The target is a MoaD/ThiS family protein from Thermanaerosceptrum fracticalcis.

Target sequence: MGEVREVEVLIEFFPPYRESSGLNVKRVMIDGNATTIEDLLQVLLTDVQSLHKHILLQYPWQQQILIIKNNSPVKEGEIIKDKDHLFFLPPLIGG

Starting minibinder sequence: SLSRARELAARLLKGPSERAARIVRRALRVLEEADDEEDREFFEEFLEAHAEAYIRMRRNAESEEEREKIEKLFENLLDNYIDQIARRRRRR

Computed backbone of the complex, before any changes:
Amino acid sequence: MGEVREVEVLIEFFPPYRESSGLNVKRVMIDGNATTIEDLLQVLLTDVQSLHKHILLQYPWQQQILIIKNNSPVKEGEIIKDKDHLFFLPPLIGG
Amino acid sequence: SLSRARELAARLLKGPSERAARIVRRALRVLEEADDEEDREFFEEFLEAHAEAYIRMRRNAESEEEREKIEKLFENLLDNYIDQIARRRRRR
Repeated sequence: MGEVREVEVLIEFFPPYRESSGLNVKRVMIDGNATTIEDLLQVLLTDVQSLHKHILLQYPWQQQILIIKNNSPVKEGEIIKDKDHLFFLPPLIGG
Repeated sequence: SLSRARELAARLLKGPSERAARIVRRALRVLEEADDEEDREFFEEFLEAHAEAYIRMRRNAESEEEREKIEKLFENLLDNYIDQIARRRRRR
């Protein structure tokens, strides 16, 4: 048996994502080596379909949501590690 | 009664951080001066979410370096939002 690598991430939802998802928090499990924020969002949007009201992955996610990890905004392609705690917040007004 | 955004703002005005209190005071002034109801509602939602997140991050902080990072993040996000509102008003 090969070793299974799992990434477990805790996501905390703030308005408006809290209301649209119906969740305060969610634990997301992802199989694989080197999981990006985009991989996490793909899994999350499959599990919580109501978030499609806010987040459509064919468009840049950074314009649709602000994600905070370790007290800093998450960047495109950022690696998400096991036990990371993410905040989902409304973004700044688009220009 | 007060909205949740205003209740959280009141907590921050009484809290230990002068930086958070200053930016929240500016945010509340912007809300009081808002003429467009839709803009005011969006800003209240933004303020509510970010104030709550700030309180959570501050509670969980384990070092002064983390606290300073959280203070700067909160201030920068609110400053940027307030500036965007001001730019929209000038275009009118």

Every structure and every effect on binding described here comes from computation, not experiment.

## Step 1

Are the binder changes A49S and H50W likely to strengthen binding?

Result: No, they probably weaken it greatly, so the starting design remains the running best. In binder helix 3, His50 lies against target Leu89 and Pro90 and hydrogen-bonds to the Pro90 backbone, whereas Trp50 finds no lasting partner. Ser49 adds a hydrogen bond to the target's Pro15 backbone, but binder Phe46 loses target Pro91 and Leu92. The bulky tryptophan may fit poorly here.

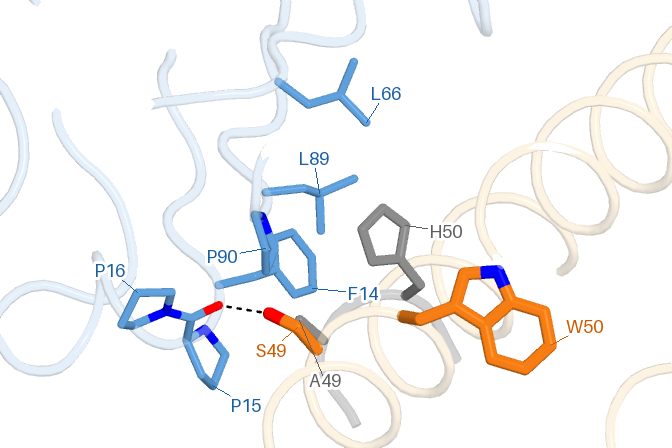
A49S and H50W near target Pro15, Leu89 and Pro90, with old side chains gray, new ones orange and target residues blue. Dashes in these pictures mark polar contacts in a single prediction; the text follows the consensus of the predictions, so the two can differ.

## Step 2

Suppose someone swapped in A49S, H50W and I70A. Would that be an upgrade for binding?

Result: No, a predicted downgrade, though milder than without I70A. Trp50 now reaches target Leu66 and Leu89, but the hydrogen bond to Pro90 is still missing. In helix 4, Ala70 only grazes target Asn71, which instead forms a backbone hydrogen bond with binder Glu66. Trimming Ile70 may let the helices settle differently.

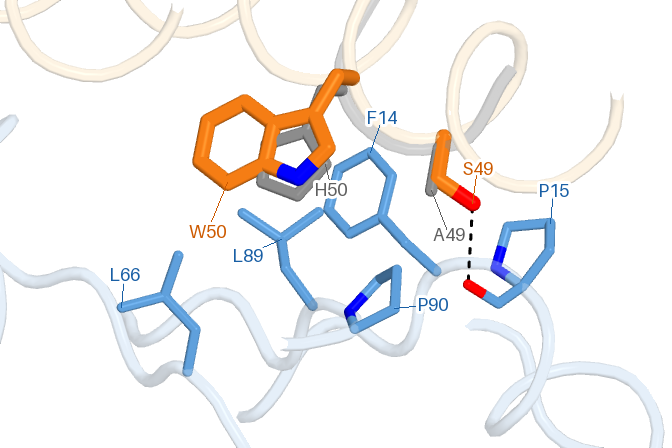
H50W and A49S near target Pro15, Leu66, Leu89 and Pro90.

## Step 3

Claim: the E48L, R56I, M57N variant is a better binder than the running best. Agree or disagree?

Result: Disagree; it is predicted to bind far worse, and cannot be placed reliably on the target. Glu48 only brushes target Pro15, but Arg56 forms a salt bridge with target Glu12, and Met57 rests on target Asn71 and Phe87. Losing that charge pair and nonpolar cover plausibly matters, though no single change can be blamed.

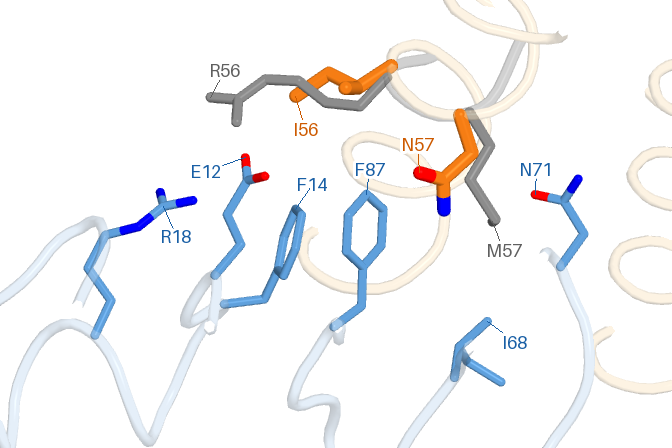
M57N and R56I near target Glu12, Asn71 and Phe87, with the variant laid onto the earlier design's pose.

## Step 4

Predict the consequence of F46Y, R56H and Y81R for target engagement.

Result: Probably much weaker engagement. Phe46 spans target Pro90, Pro91 and Leu92, while Tyr46 keeps only Pro90. His56 replaces the salt bridge to target Glu12 with a hydrogen bond. Arg81 gives up the tyrosine's packing against target Leu92 and Ile93. This greasy stretch of the target seems to offer little to a hydroxyl or a charge.

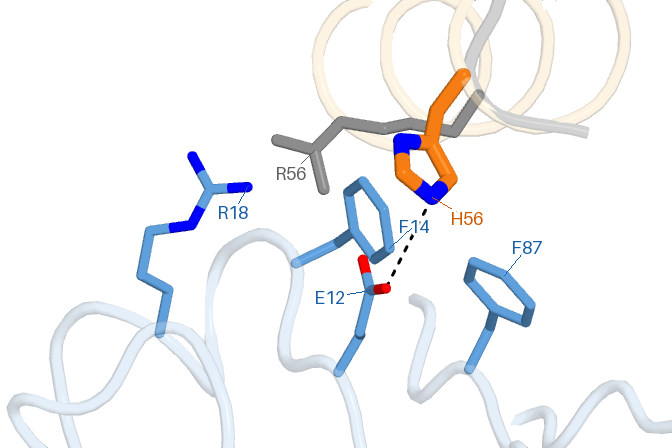
R56H near target Glu12, Arg18 and Phe87.

## Step 5

Do E66T and R88F favour binding or disfavour it?

Result: Neither, the prediction suggests, and they are not kept. Both lie in helix 4, at the rim of the interface. Thr66 skims target Asn71 just as Glu66 does, and Phe88 loses the arginine's faint touch on target Ile93. There is apparently little here to lose.

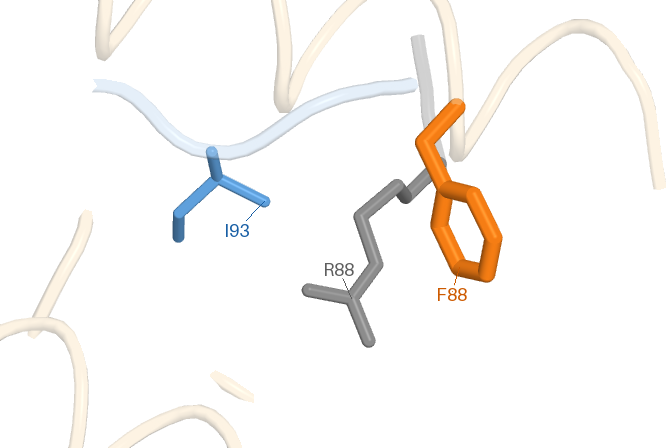
R88F near target Ile93.

## Step 6

Are H50E and I70V likely to strengthen binding?

Result: No, they probably weaken it severely. Val70 still meets target Asn71, but Glu50 hardly reaches target Leu89 and Pro90. Its carboxylate cannot donate the histidine's hydrogen bond to the backbone and is costly to bury, making it the likelier cause. Binder Phe46 and Ala53 also lose contacts.

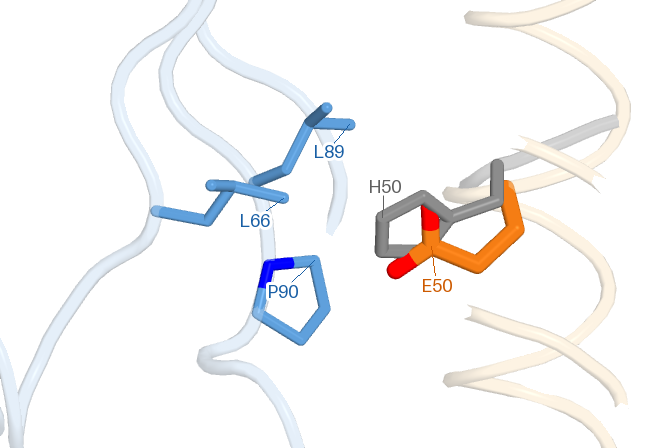
H50E near target Leu66, Leu89 and Pro90.

## Step 7

Suppose someone swapped in D39L and E45M. Would that be an upgrade for binding?

Result: Yes, a predicted upgrade, and this variant becomes the running best. Position 39 makes no lasting target contact with either side chain. Glu45 touches only target Pro16, whereas Met45 stretches across Pro15, Pro16 and Pro90. A flexible, nonpolar chain suits proline rings and probably explains the gain, though it is not tested alone.

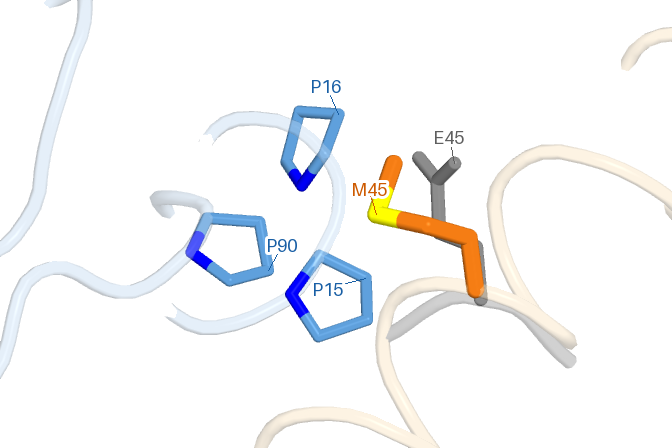
E45M near target Pro15, Pro16 and Pro90.

## Step 8

Claim: the E52K, I85L variant is a better binder than the running best. Agree or disagree?

Result: Disagree; its predicted binding is far worse. Glu52 forms a salt bridge with target Arg18. Lys52 still lies against target Phe14 but puts a positive charge beside that arginine. Position 85 stays off the target, so the switch from attraction to repulsion is the probable cause.

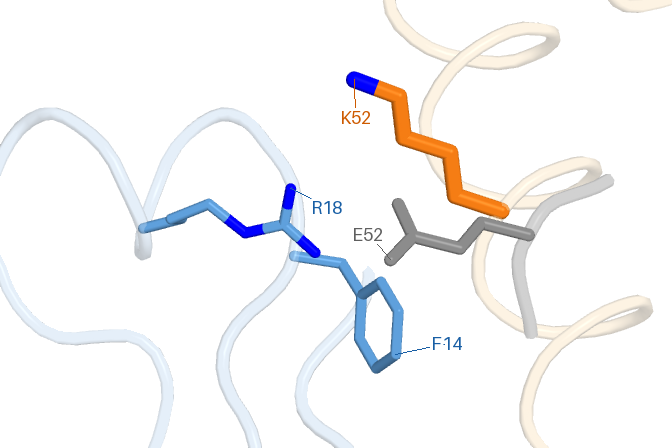
E52K near target Phe14 and Arg18.

## Step 9

Predict the consequence of L77P and Q84M for target engagement.

Result: Probably far weaker engagement. Leu77 bridges target Leu66 and Leu92, while Pro77 keeps only Leu92 and may distort helix 4. Gln84 rests on target Ile93 and hydrogen-bonds to its backbone. Methionine has no amide to make that bond and merely grazes target Gly94.

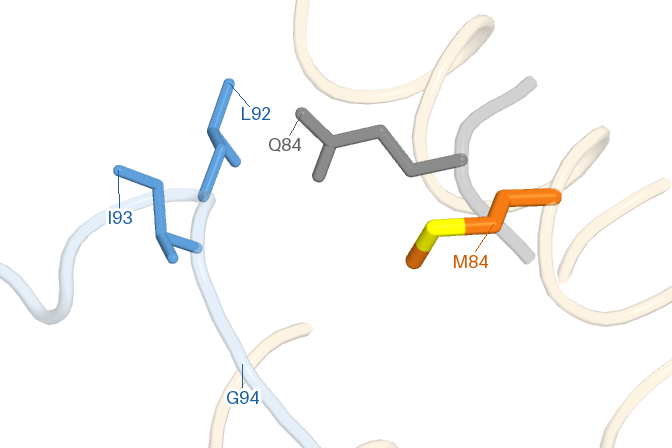
Q84M near target Leu92, Ile93 and Gly94.

## Step 10

Do A49L and R88Q favour binding or disfavour it?

Result: They strongly disfavour it in the prediction, which yields no trustworthy bound arrangement. Ala49 nestles against target Pro15 and Pro90, where leucine probably has no room. Arg88 touches target Ile93, but its replacement appears tolerated in step 5, which points toward position 49.

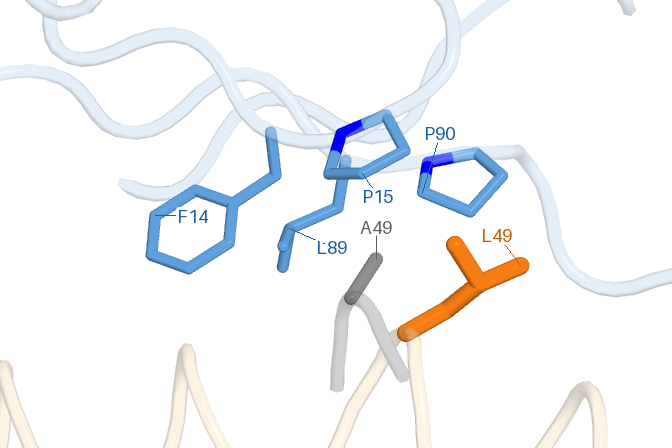
A49L near target Phe14, Pro15, Leu89 and Pro90.

## Step 11

Are I70Y and L77V likely to strengthen binding?

Result: No, they probably weaken it sharply. Tyr70 adds bulk yet still contacts only target Asn71. The shorter Val77 keeps target Leu92 but lets go of target Leu66, as proline does in step 9. Leucine's reach may be needed to join these nonpolar side chains.

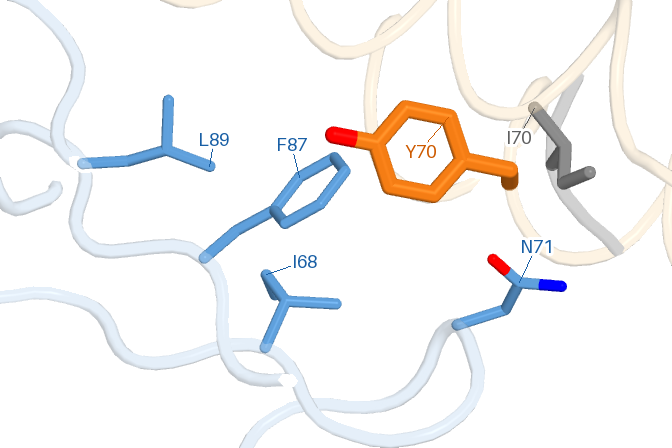
I70Y near target Ile68, Asn71 and Phe87.

## Step 12

Suppose someone swapped in F46M, A49S and A53S. Would that be an upgrade for binding?

Result: No, a downgrade is predicted. Both serines preserve the alanines' contacts, and new hydrogen bonds link Ser49 and binder Tyr81 to the target backbone. Met46, however, holds target Pro90 without Pro91 or Leu92. The added bonds seem not to repay the lost ring and the burial of hydroxyls among nonpolar residues.

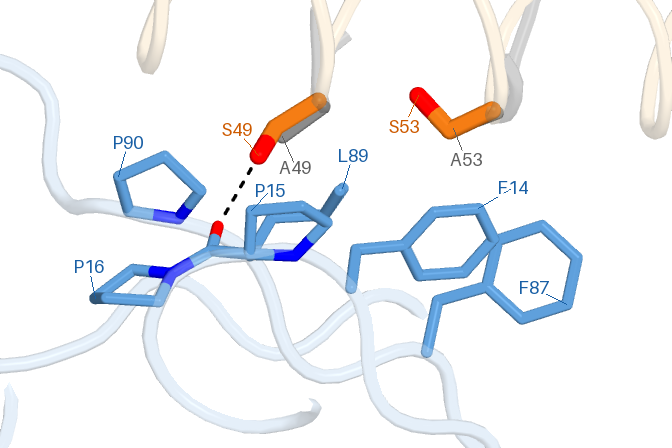
A49S and A53S near target Phe14, Pro15, Phe87 and Leu89.

## Step 13

Claim: the E48P, A53L, L73K variant is a better binder than the running best. Agree or disagree?

Result: Disagree; it is expected to bind far worse, and no dependable complex emerges. Pro48, replacing a glutamate beside target Pro15, may kink helix 3. Leu53 adds bulk where alanine meets target Phe14, Phe87 and Leu89. Lys73 brings a charge where leucine covers target Ile68 and Pro73. Any of these could be responsible.

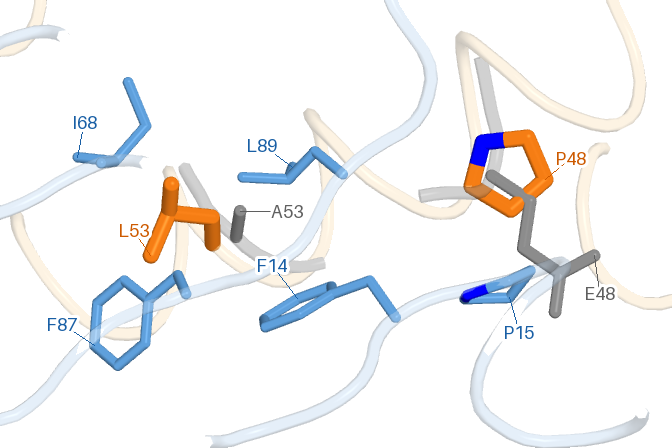
A53L and E48P near target Phe14, Pro15, Phe87 and Leu89.

## Step 14

Predict the consequence of A53L and R88L for target engagement.

Result: Probably much weaker engagement. Leu53 touches the same target residues as alanine, and Leu88 still meets target Ile93. Yet binder Met45 and His50 lose their packing against target Pro90, and binder Ala49 slips off target Pro15. The larger residue at 53 may prop helix 3 away from the surface.

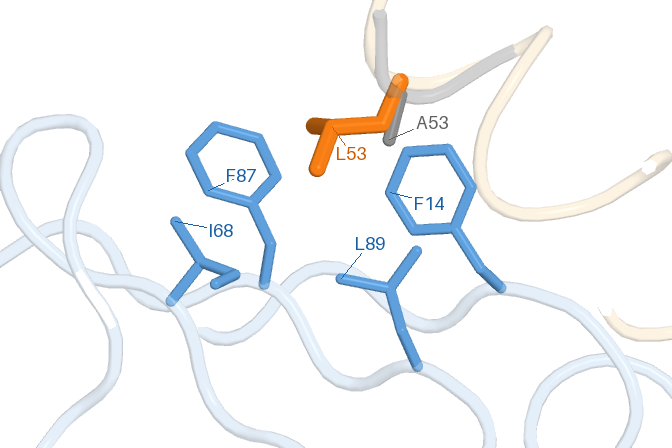
A53L near target Phe14, Phe87 and Leu89.

## Step 15

Do F46Y and L73S favour binding or disfavour it?

Result: They are predicted to disfavour it heavily. Tyr46 again retains only target Pro90. Ser73, short and polar, abandons the leucine's contacts with target Ile68 and Pro73. A new hydrogen bond from binder Glu66 to target Asn71 apparently cannot offset thinner nonpolar packing on both helices.

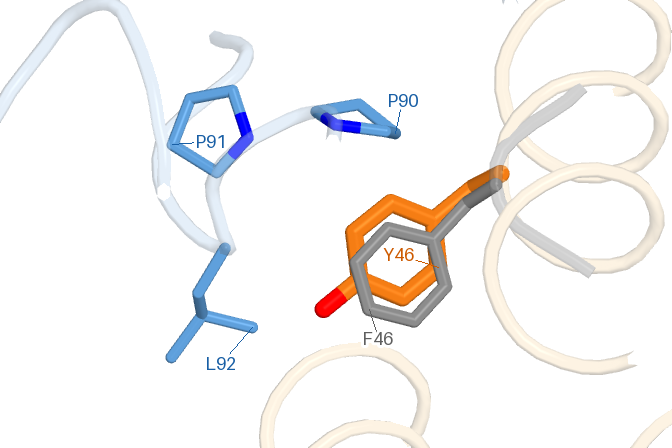
F46Y near target Pro90, Pro91 and Leu92.

## Step 16

Are N60L, I70A and Y81L likely to strengthen binding?

Result: Yes, likely, and they join D39L and E45M in the running best. Leu60 reaches target Phe87, which Asn60 does not. Ala70 draws back from target Asn71, while binder Glu66 gains a backbone hydrogen bond there, as in step 2, and binder Met57 gains target Ile68. Leu81 keeps target Ile93 but releases Leu92. Added nonpolar cover and less crowding may both help, but the credit cannot be divided.

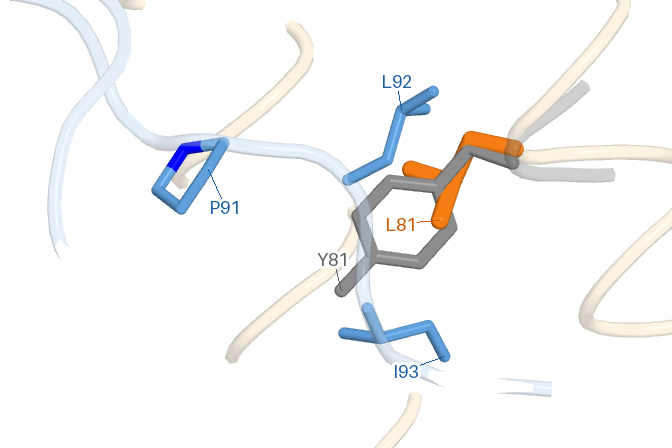
Y81L near target Pro91, Leu92 and Ile93.

## Step 17

Suppose someone swapped in F46L and A49G. Would that be an upgrade for binding?

Result: No, a steep predicted downgrade. Leu46 is nonpolar but retains only target Pro90, missing Pro91 and Leu92. Gly49 lacks the methyl group that sits against target Pro15 and Pro90, and may loosen the helix. Binder Met45 also loses Pro90, suggesting a poorer fit across this patch.

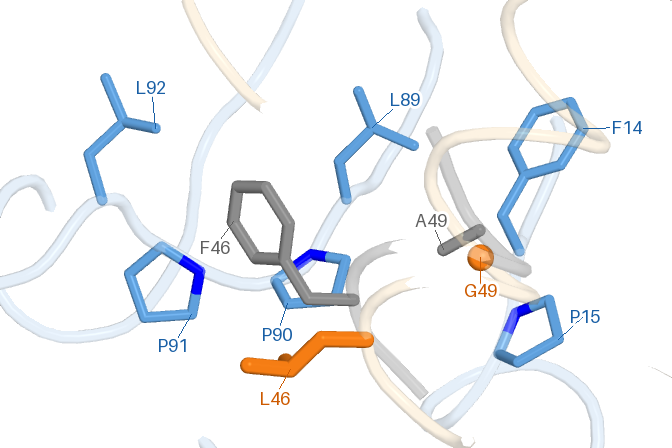
A49G and F46L near target Pro15, Pro90, Pro91 and Leu92.

## Step 18

Claim: the F46D, N80Y, R88L variant is a better binder than the running best. Agree or disagree?

Result: Disagree; it is modelled as binding far worse. Asp46 sets a charge against target Pro90 and loses Pro91 and Leu92, while binder His50 loses its hydrogen bond to Pro90. Tyr80 only matches the asparagine's contact with target Leu92, and Leu88 drifts off target Ile93. Losing the phenylalanine is the most plausible cause.

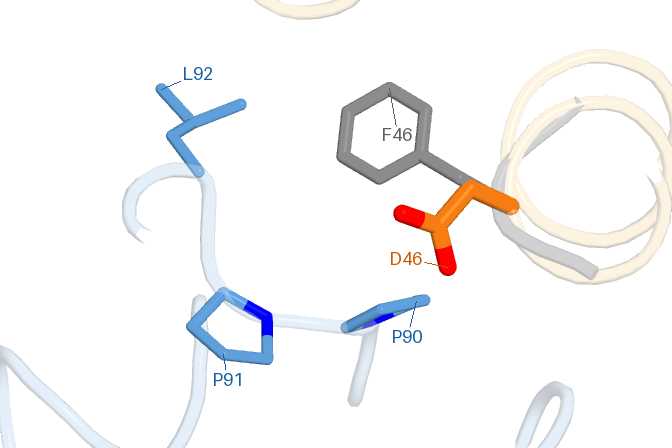
F46D near target Pro90, Pro91 and Leu92.

## The best design and what the target wants

The best design comes from step 16 and carries D39L, E45M, N60L, I70A and Y81L. It is predicted to bind far better than the starting design, with a confidently modelled interface.

Final sequence: SLSRARELAARLLKGPSERAARIVRRALRVLEEADDEELREFFEMFLEAHAEAYIRMRRLAESEEEREKAEKLFENLLDNLIDQIARRRRRR

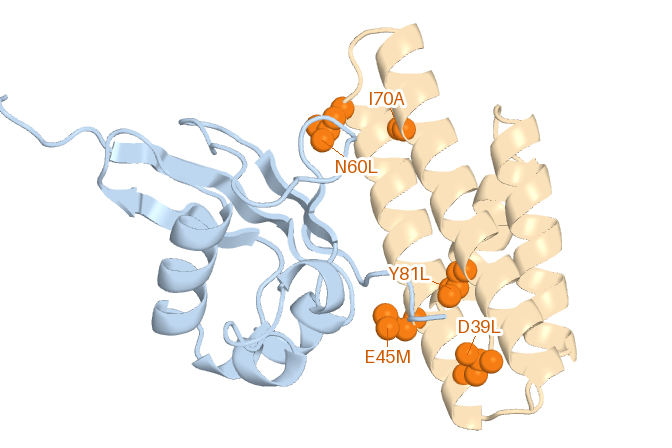
The whole final complex, with the target pale blue, the binder pale orange and side chains that differ from the start as orange spheres.

The predictions favour nonpolar cover from binder helices 3 and 4, although changes made together leave individual roles inferred. Met45 and Phe46 cover the target's prolines, and every replacement tried at 46 loses target Pro91 and Leu92. Met57 and Leu60 cover target Phe87, while leucines at 73, 77 and 81 meet target Ile68, Leu66 and Ile93, respectively. Alanine suits the close approaches at 49 and 53, and appears helpful at 70.

The favoured polar residues have specific partners. Binder Glu52 and Arg56 pair with target Arg18 and Glu12, and binder His50 and Gln84 hydrogen-bond to the target backbone at Pro90 and Ile93.

The predictions argue against bulk at 49 or 53, replacing Phe46 or His50, a positive charge at 52, shorter or polar residues at 73 and 77, and proline within either helix.